The target was a general stress protein domain with an FMN-binding split barrel fold, from an unclassified archaeon of Candidatus Bathyarchaeota. The site combined an aromatic, positively charged stretch of helix and loop with neighbouring strands and polar loops.

Target sequence: MERWWTGVEEIEGLSSAFKQARLVFMTTFRDGEEISRPMTNFNEDPYKMMWFPTERKSRKVEDIKKNPKVLITFPSEKADEYYEISGKAAFEDAEVTARKWKWWFLYWHPAQRKRFWFPGGGSSPDRMIINVHPESARLVKKD

The starting design was a 92-residue minibinder: GREEKIKYLERLLRKAREKKESILSGKEDGGQSSFFDIIRSFVPQSYEESPIFLDLLDEGLAKRGITVEEVAKYTYLEIVELLESMAEEALS

Folding the sequences together gives this model.
């Protein structure tokens, strides 16, 4: 499955802005509270499943277990606008998590890869992957 | 299935060849290329394609006797050439 959502009209500029965003913000929800944090954007296409390596014992993982709704936000080209993707989060299978974490260092310059070298890969119980399945998107104007 | 695997590998090979040509022609350096952007363009964003990609990496390196530690030292061009070679081999 290349796309999680069909029949949704493309939003002009969304894909380009997403691809240019090295950081996105993930918003999770708990008991009426919204919490956002920056996440490195390992994804190129916002219309497909987006994956985010994360730590098992984090606020976002706890929140997602209770409420899988998430928002992914990132800047547009205009300073008074940003894009918002609404989706549902799920956790990746443990075996795939271990394999993806093994190769995570490839994203980094060779001079930096030793800092991101994990000889056990994703076998550590502290490692998880959040997969976000996009459902809708909009362009939001700031005040 | 096998048809979906072949289609994915053909797309990967085409992408690797395009990136290799872009690097060799000097076009890839238009603004700023990084390992992050390069790797991001190759890593699949689907449940179906991810295992195919991971198998390609694991099996392709094993056949070549190349360790993960050795790959950690590779340049951008070397990574792209490796992906091209492994995809060609898997399709043969």
């Amino acid at each position: 499955m290349e796309r999680w959502w069909t029949g949704v009209e493309e939003i002009e500029g969304l894909s380009s802005a997403f691809k240019q965003a090295r950081l996105v913000f993930m918003t999770t929800f708990r008991d009426g509270e919204e919490i956002s944090r920056p996440m490195t954007n390992f994804n190129e296409d916002p219309y497909k499943m987006m994956w985010f390596p994360t730590e098992r014992k984090s606020r976002k993982v706890e929140d997602i277990k209770k409420n899988p709704k998430v928002l992914i936000t990132f800047p547009s080209e205009k300073a008074d606008e940003y894009y918002e993707i609404s989706g549902k989060a799920a956790f990746e299978d443990a075996e795939v998590t271990a394999r993806k974490w093994k190769w995570w260092f490839l994203y980094w310059h060779p001079a930096q890869r030793k800092r991101f070298w994990f000889p056990g890969g994703g076998s550590s119980p502290d490692r998880m992957i959040i997969n976000v399945h996009p459902e809708s998107a909009r362009l939001v104007k700031k005040d | 299935g096998r048809e979906e695997k072949i289609k994915y590998l053909e797309r990967l090979l085409r992408k690797a060849r395009e990136k290799k040509e872009s690097i060799l022609s000097g076009k890839e350096d238009g603004g700023q290329s990084s390992f992050f952007d390069i790797i991001r363009s190759f890593v699949p964003q689907s449940y179906e394609e991810s295992p195919i990609f991971l198998d390609l990496l694991d099996e392709g390196l094993a056949k070549r006797g190349i360790t993960v530690e050795e790959v950690a030292k590779y340049t951008y061009l070397e990574i792209v050439e490796l992906l091209e070679s492994m995809a060609e081999e898997a399709l043969s």

The structures and binding effects described here all came from a prediction model, not from laboratory tests. Each step made substitutions in the incumbent, the best binder so far, and was judged against it.

## Step 1: position 40

All told, the Arg40 to Gln variant was predicted to bind far more weakly. Arg40, in the binder's second helix, had hydrogen-bonded to the backbone of target Lys19, Asn41 and Asn43. The variant could not be placed reliably, perhaps because glutamine is too short to span those sites.

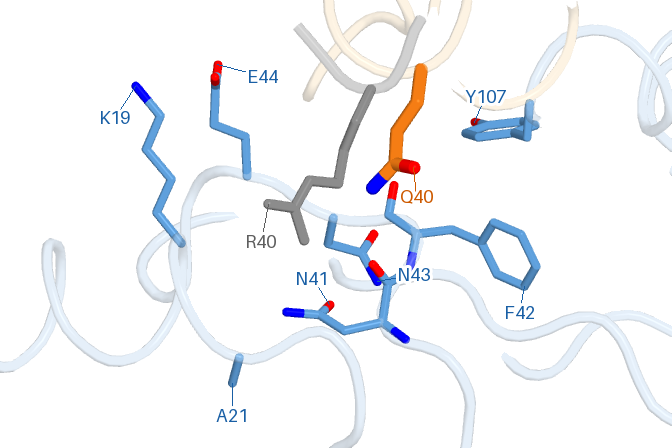
Arg40 to Gln, overlaid on the earlier pose near target Lys19, Asn41 and Asn43, with the old side chain gray, the new one orange and target residues blue. Dashes in these pictures mark polar contacts in a single prediction; the description keeps to bonds found in a majority of the models.

## Step 2: position 45

Against the target, Gln45 to Asp made for a much worse predicted binder, with no trustworthy pose. The loop glutamine had hydrogen-bonded to the backbone of target Glu44, Asp45 and Met49. Aspartate is shorter, lacks a side-chain donor and would bring negative charge to an acidic loop.

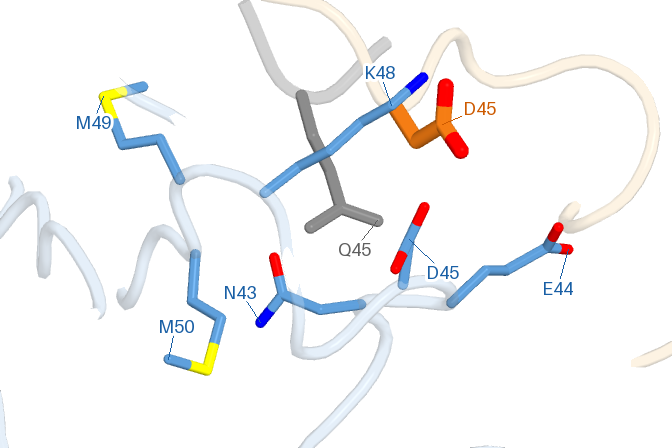
Gln45 to Asp beside target Glu44, Asp45 and Met49.

## Step 3: positions 36, 45 and 58

Per the model, Phe36 to Leu, Gln45 to Asn and Asp58 to Asn probably lowered affinity sharply. Phe36 had rested against target Phe42 and Tyr107, while Asp58 formed salt bridges with target Arg99 and Lys102. No dependable pose emerged, and the lost ring, shorter amide and neutralized charge were all suspects.

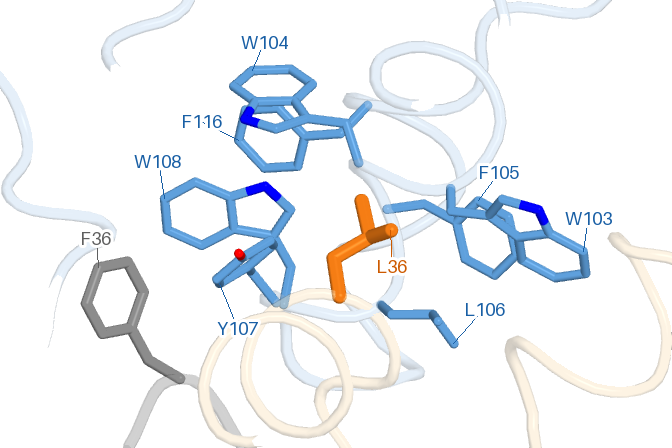
Phe36 to Leu, overlaid on the earlier pose near target Leu106, Tyr107 and Trp108.

## Step 4: position 61

The Leu61 to Ala variant was predicted to bind more strongly and became the incumbent. Both side chains, in the third helix, touched target Trp103. Binder Leu57 gained contact with target Leu106, while binder Phe36 lost Tyr107 and Trp108. Less bulk may have let the helix settle differently, though the contacts gave no clear explanation.

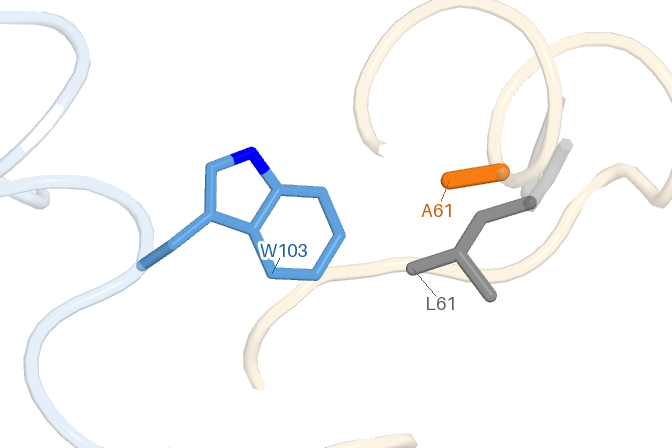
Leu61 to Ala beside target Trp103.

## Step 5: positions 35 and 58

Phe35 to His with Asp58 to Tyr made for a far worse binder in the prediction, and its placement was uncertain. Phe35 had lain against target Pro110 and Arg113. Tyrosine could not reproduce Asp58's salt bridges, a plausible cause that this pairing did not isolate.

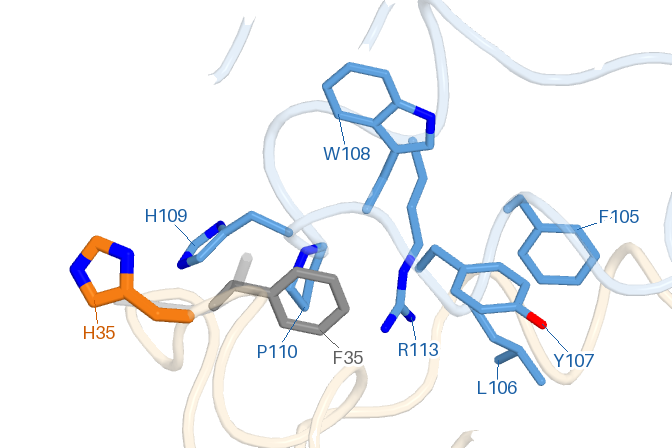
Phe35 to His near target Pro110 and Arg113.

## Step 6: positions 36 and 54

Per the model, Phe36 to Tyr and Leu54 to Val probably cut affinity steeply. Tyr36 kept target Arg22 but lost Thr40, Asn41 and Phe42, suggesting little room for a hydroxyl. Val54 still touched target Arg99 and Lys100 but lost the backbone hydrogen bond to Arg99, so either substitution could have mattered.

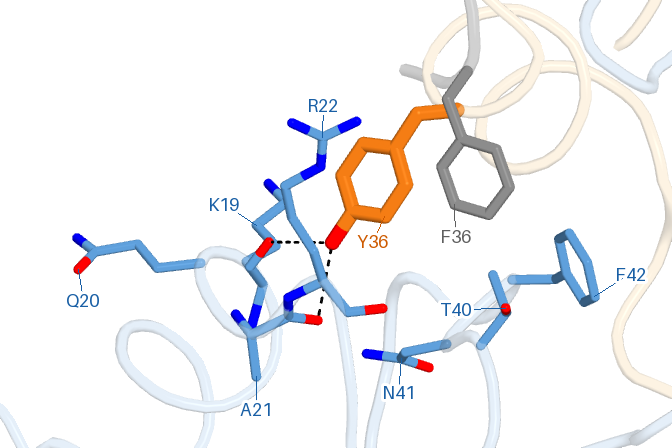
Phe36 to Tyr near target Arg22, Thr40, Asn41 and Phe42.

## Step 7: positions 40 and 45

All told, the variant with Arg40 to Tyr and Gln45 to Asn was expected to bind far more weakly. It had no reliable pose. Both original residues had gripped the target's backbone, and a rigid ring and a shorter amide presumably could not match their geometry.

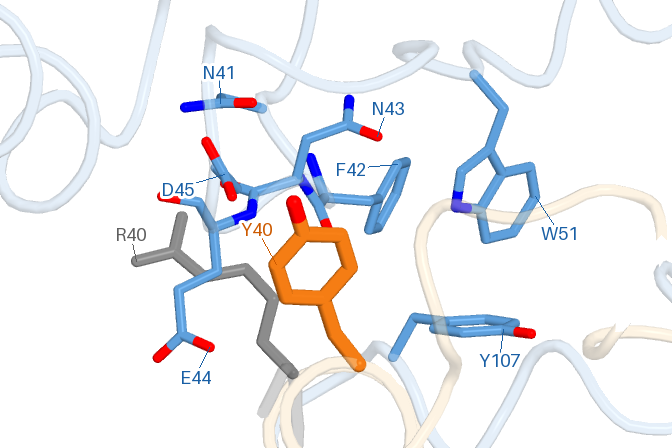
Arg40 to Tyr, overlaid on the earlier pose near target Asn41, Phe42 and Asn43.

## Step 8: positions 35, 45 and 69

Phe35 to Arg, Gln45 to Arg and Glu69 to Phe made for a much worse modelled binder. Arg35 only grazed target His109, and Phe69 touched target Trp117 as glutamate had. Arg45 met target Glu44 without glutamine's hydrogen bonds, suggesting that opposite charge was no replacement for fit.

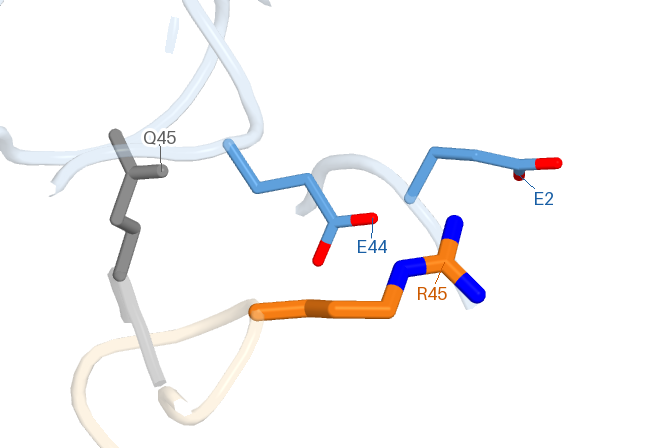
Gln45 to Arg near target Glu2 and Glu44, with the old binder overlaid on the new pose.

## Step 9: positions 32 and 43

Per the model, Gln32 to Phe with Val43 to Thr probably boosted affinity, and both were carried forward. Position 32 exchanged its contacts with target His109 for packing against Trp108 and Gln112. Threonine, shaped much like valine, kept the loop against target Trp51 and Tyr107 and added a hydrogen bond to Tyr107. Either could have supplied the gain.

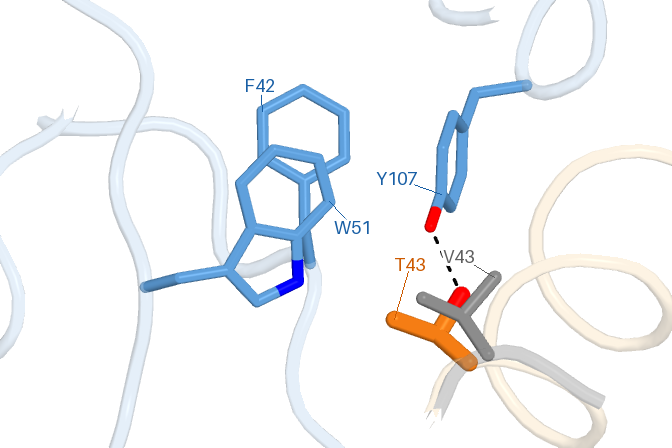
Val43 to Thr beside target Phe42, Trp51 and Tyr107.

## Step 10: positions 37 and 72

The variant with Asp37 to Leu and Ala72 to Leu was predicted to bind about as well as the incumbent, which stayed. Leu37 gave up a salt bridge with target Arg22. Leu72, in the fourth helix, kept target Phe105 and Trp117 and added packing against Arg113. The effects may have cancelled, or both been small.

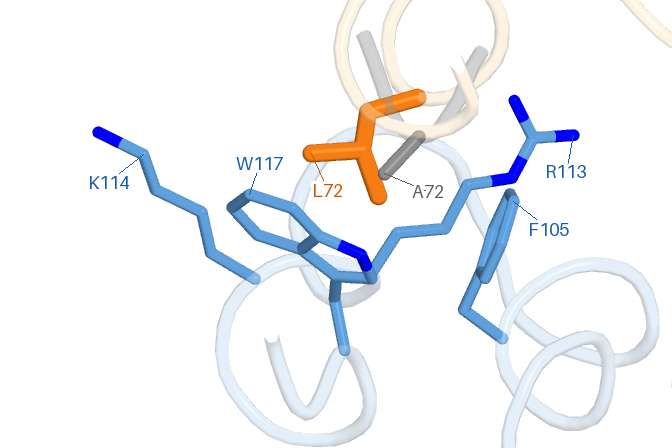
Ala72 to Leu among target Phe105, Arg113 and Trp117.

## Step 11: positions 45, 55 and 57

Gln45 to Lys, Asp55 to Asn and Leu57 to Ile made for a far worse predicted binder that could not be positioned with confidence. Together they put at risk the loop's hydrogen bonds, Asp55's salt bridge with target Arg99, and Leu57's packing against target Trp103 and Leu106.

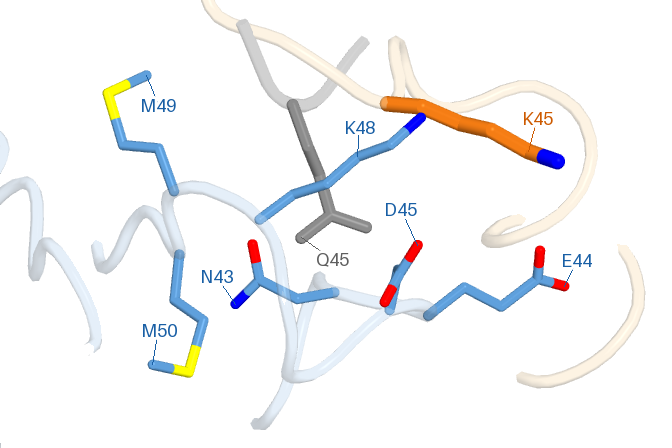
Gln45 to Lys, overlaid on the earlier pose near target Glu44, Asp45 and Met49.

## Step 12: positions 39 and 47

Per the model, Ile39 to Pro and Tyr47 to Arg probably lowered affinity greatly. Pro39 still touched target Leu106 and Tyr107, and Arg47 traded a hydrogen bond to target His133 for a salt bridge with Glu92. Binder Thr43 and Gln45 also lost hydrogen bonds, possibly because proline distorted the helix preceding their loop.

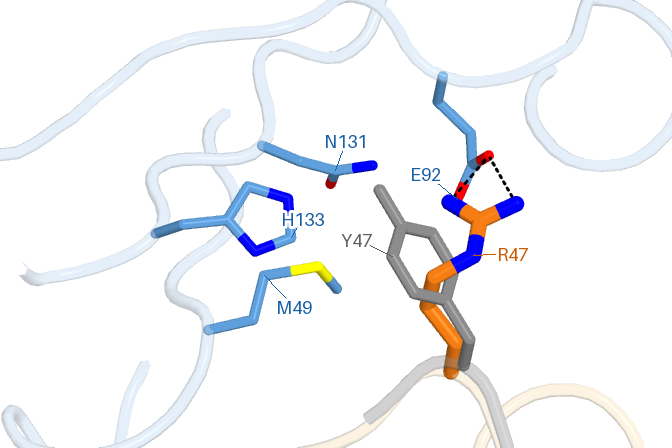
Tyr47 to Arg near target Met49, Glu92 and His133.

## Step 13: positions 35, 39 and 61

All told, the variant with Phe35 to Asn, Ile39 to Met and Ala61 to Val was predicted to bind more strongly, and became the incumbent. Phe35 had lain against target residues 108 to 110, whereas asparagine hydrogen-bonded to the backbone of Leu106 and Tyr107. Met39 and Val61 kept their predecessors' partners. The new bonds offered a plausible explanation, though no substitution was tested alone.

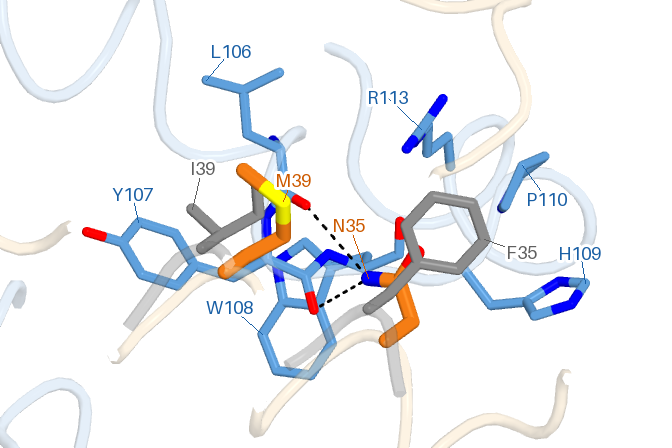
Phe35 to Asn and Ile39 to Met near target Leu106, Tyr107 and His109.

## Step 14: positions 40 and 57

Arg40 to Tyr with Leu57 to Phe made for a much worse binder in the model. Phe57 kept target Trp103 and added Leu106, but Tyr40 lost all of arginine's backbone hydrogen bonds and merely brushed target Arg22. As in step 1, that network seemed hard to replace.

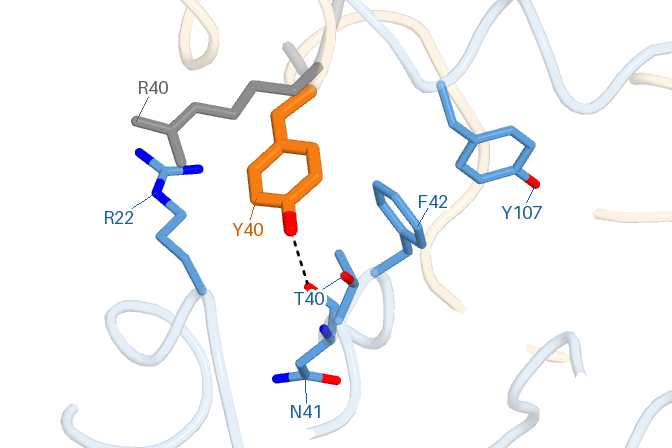
Arg40 to Tyr near target Arg22, Asn41 and Phe42, with the old binder overlaid on the new pose.

## Step 15: position 37

Per the model, Asp37 to Lys probably lowered affinity. The salt bridge with target Arg22 vanished, and lysine found no lasting partner. Since leucine had been tolerated in step 10, albeit with another substitution, repulsion may have added to the cost.

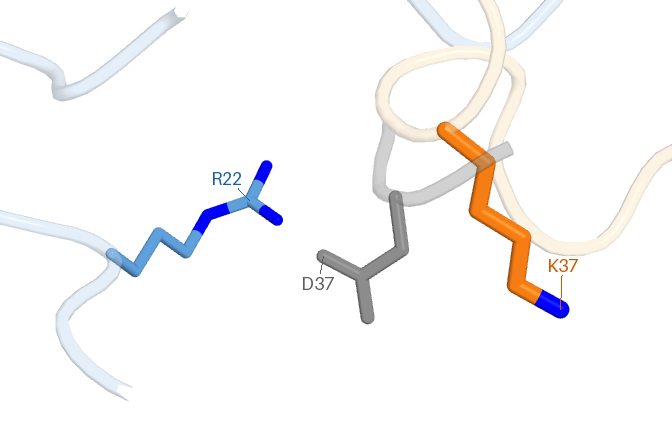
Asp37 to Lys near target Arg22.

## Step 16: positions 35 and 54

The variant with Asn35 to Trp and Leu54 to Trp was predicted to bind more weakly. Trp35 spread across target Tyr107 to Pro110 and Arg113, but lost the hydrogen bond to Tyr107's backbone. Trp54 shifted its packing from target Arg99 toward Trp103. Broader contact apparently did not mean better fit.

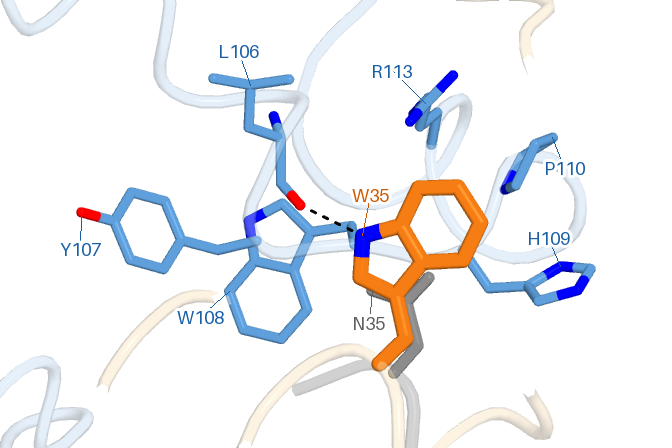
Asn35 to Trp near target Leu106, Tyr107, His109 and Arg113.

## Step 17: position 55

Against the target, Asp55 to Met made for a far worse predicted binder. Methionine scarcely reached target Arg99, aspartate's salt-bridge partner, and binder Arg40 and Gln45 also lost hydrogen bonds. The charge pair may have steadied the whole interface.

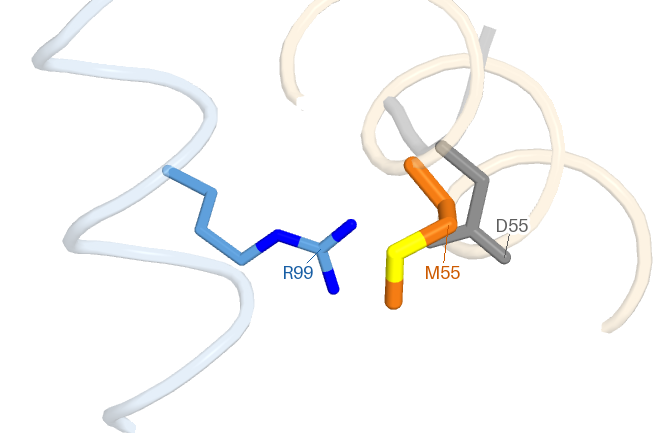
Asp55 to Met near target Arg99.

## Step 18: positions 71 and 79

Per the model, Val71 to Thr and Ile79 to Leu probably reduced affinity. Leu79, in the fifth helix, still met target Leu106, but Thr71 only skimmed target Trp103 and Phe105, where valine had packed. A hydroxyl probably suited that aromatic patch poorly, though Leu79 may have contributed.

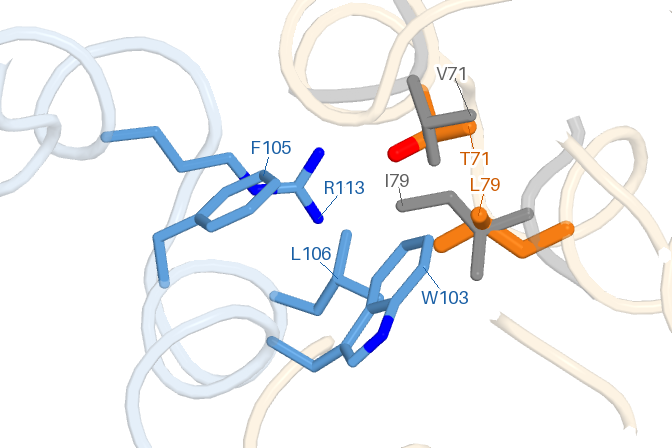
Val71 to Thr and Ile79 to Leu near target Trp103, Phe105 and Leu106.

## What the target wants

The best design came from step 13 and differed from the start at Phe32, Asn35, Met39, Thr43 and Val61. It was predicted to bind far better, with a confidently modelled interface.

Final sequence: GREEKIKYLERLLRKAREKKESILSGKEDGGFSSNFDIMRSFTPQSYEESPIFLDLLDEGVAKRGITVEEVAKYTYLEIVELLESMAEEALS

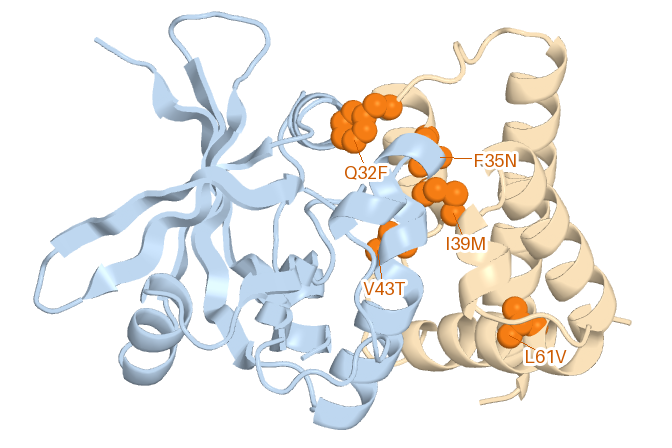
The final complex, with the target pale blue, the binder pale orange and side chains that differ from the start as orange spheres.

The predictions favored keeping binder Arg40 and Gln45 as long hydrogen-bonding side chains against the target's backbone, and Asp55 opposite target Arg99. Each suffered a large predicted loss when replaced alone. Asp37 and Asp58 supplied further negative charge for target Arg22, Arg99 and Lys102.

Around target Trp103, Phe105 and Leu106, the favored designs used modest hydrophobic side chains at binder positions 39, 57, 61, 71 and 79, with alanine preferred to leucine at 61. On evidence from combined substitutions, they also favored aromatic rings at 32, 36 and 47, and small polar residues at 35 and 43.

The predictions argued against replacing the anchors at 40, 45 and 55 or putting positive charge at 37. More tentatively, they disfavored proline at 39, added hydroxyls at 36 and 71, and tryptophan at 35 and 54.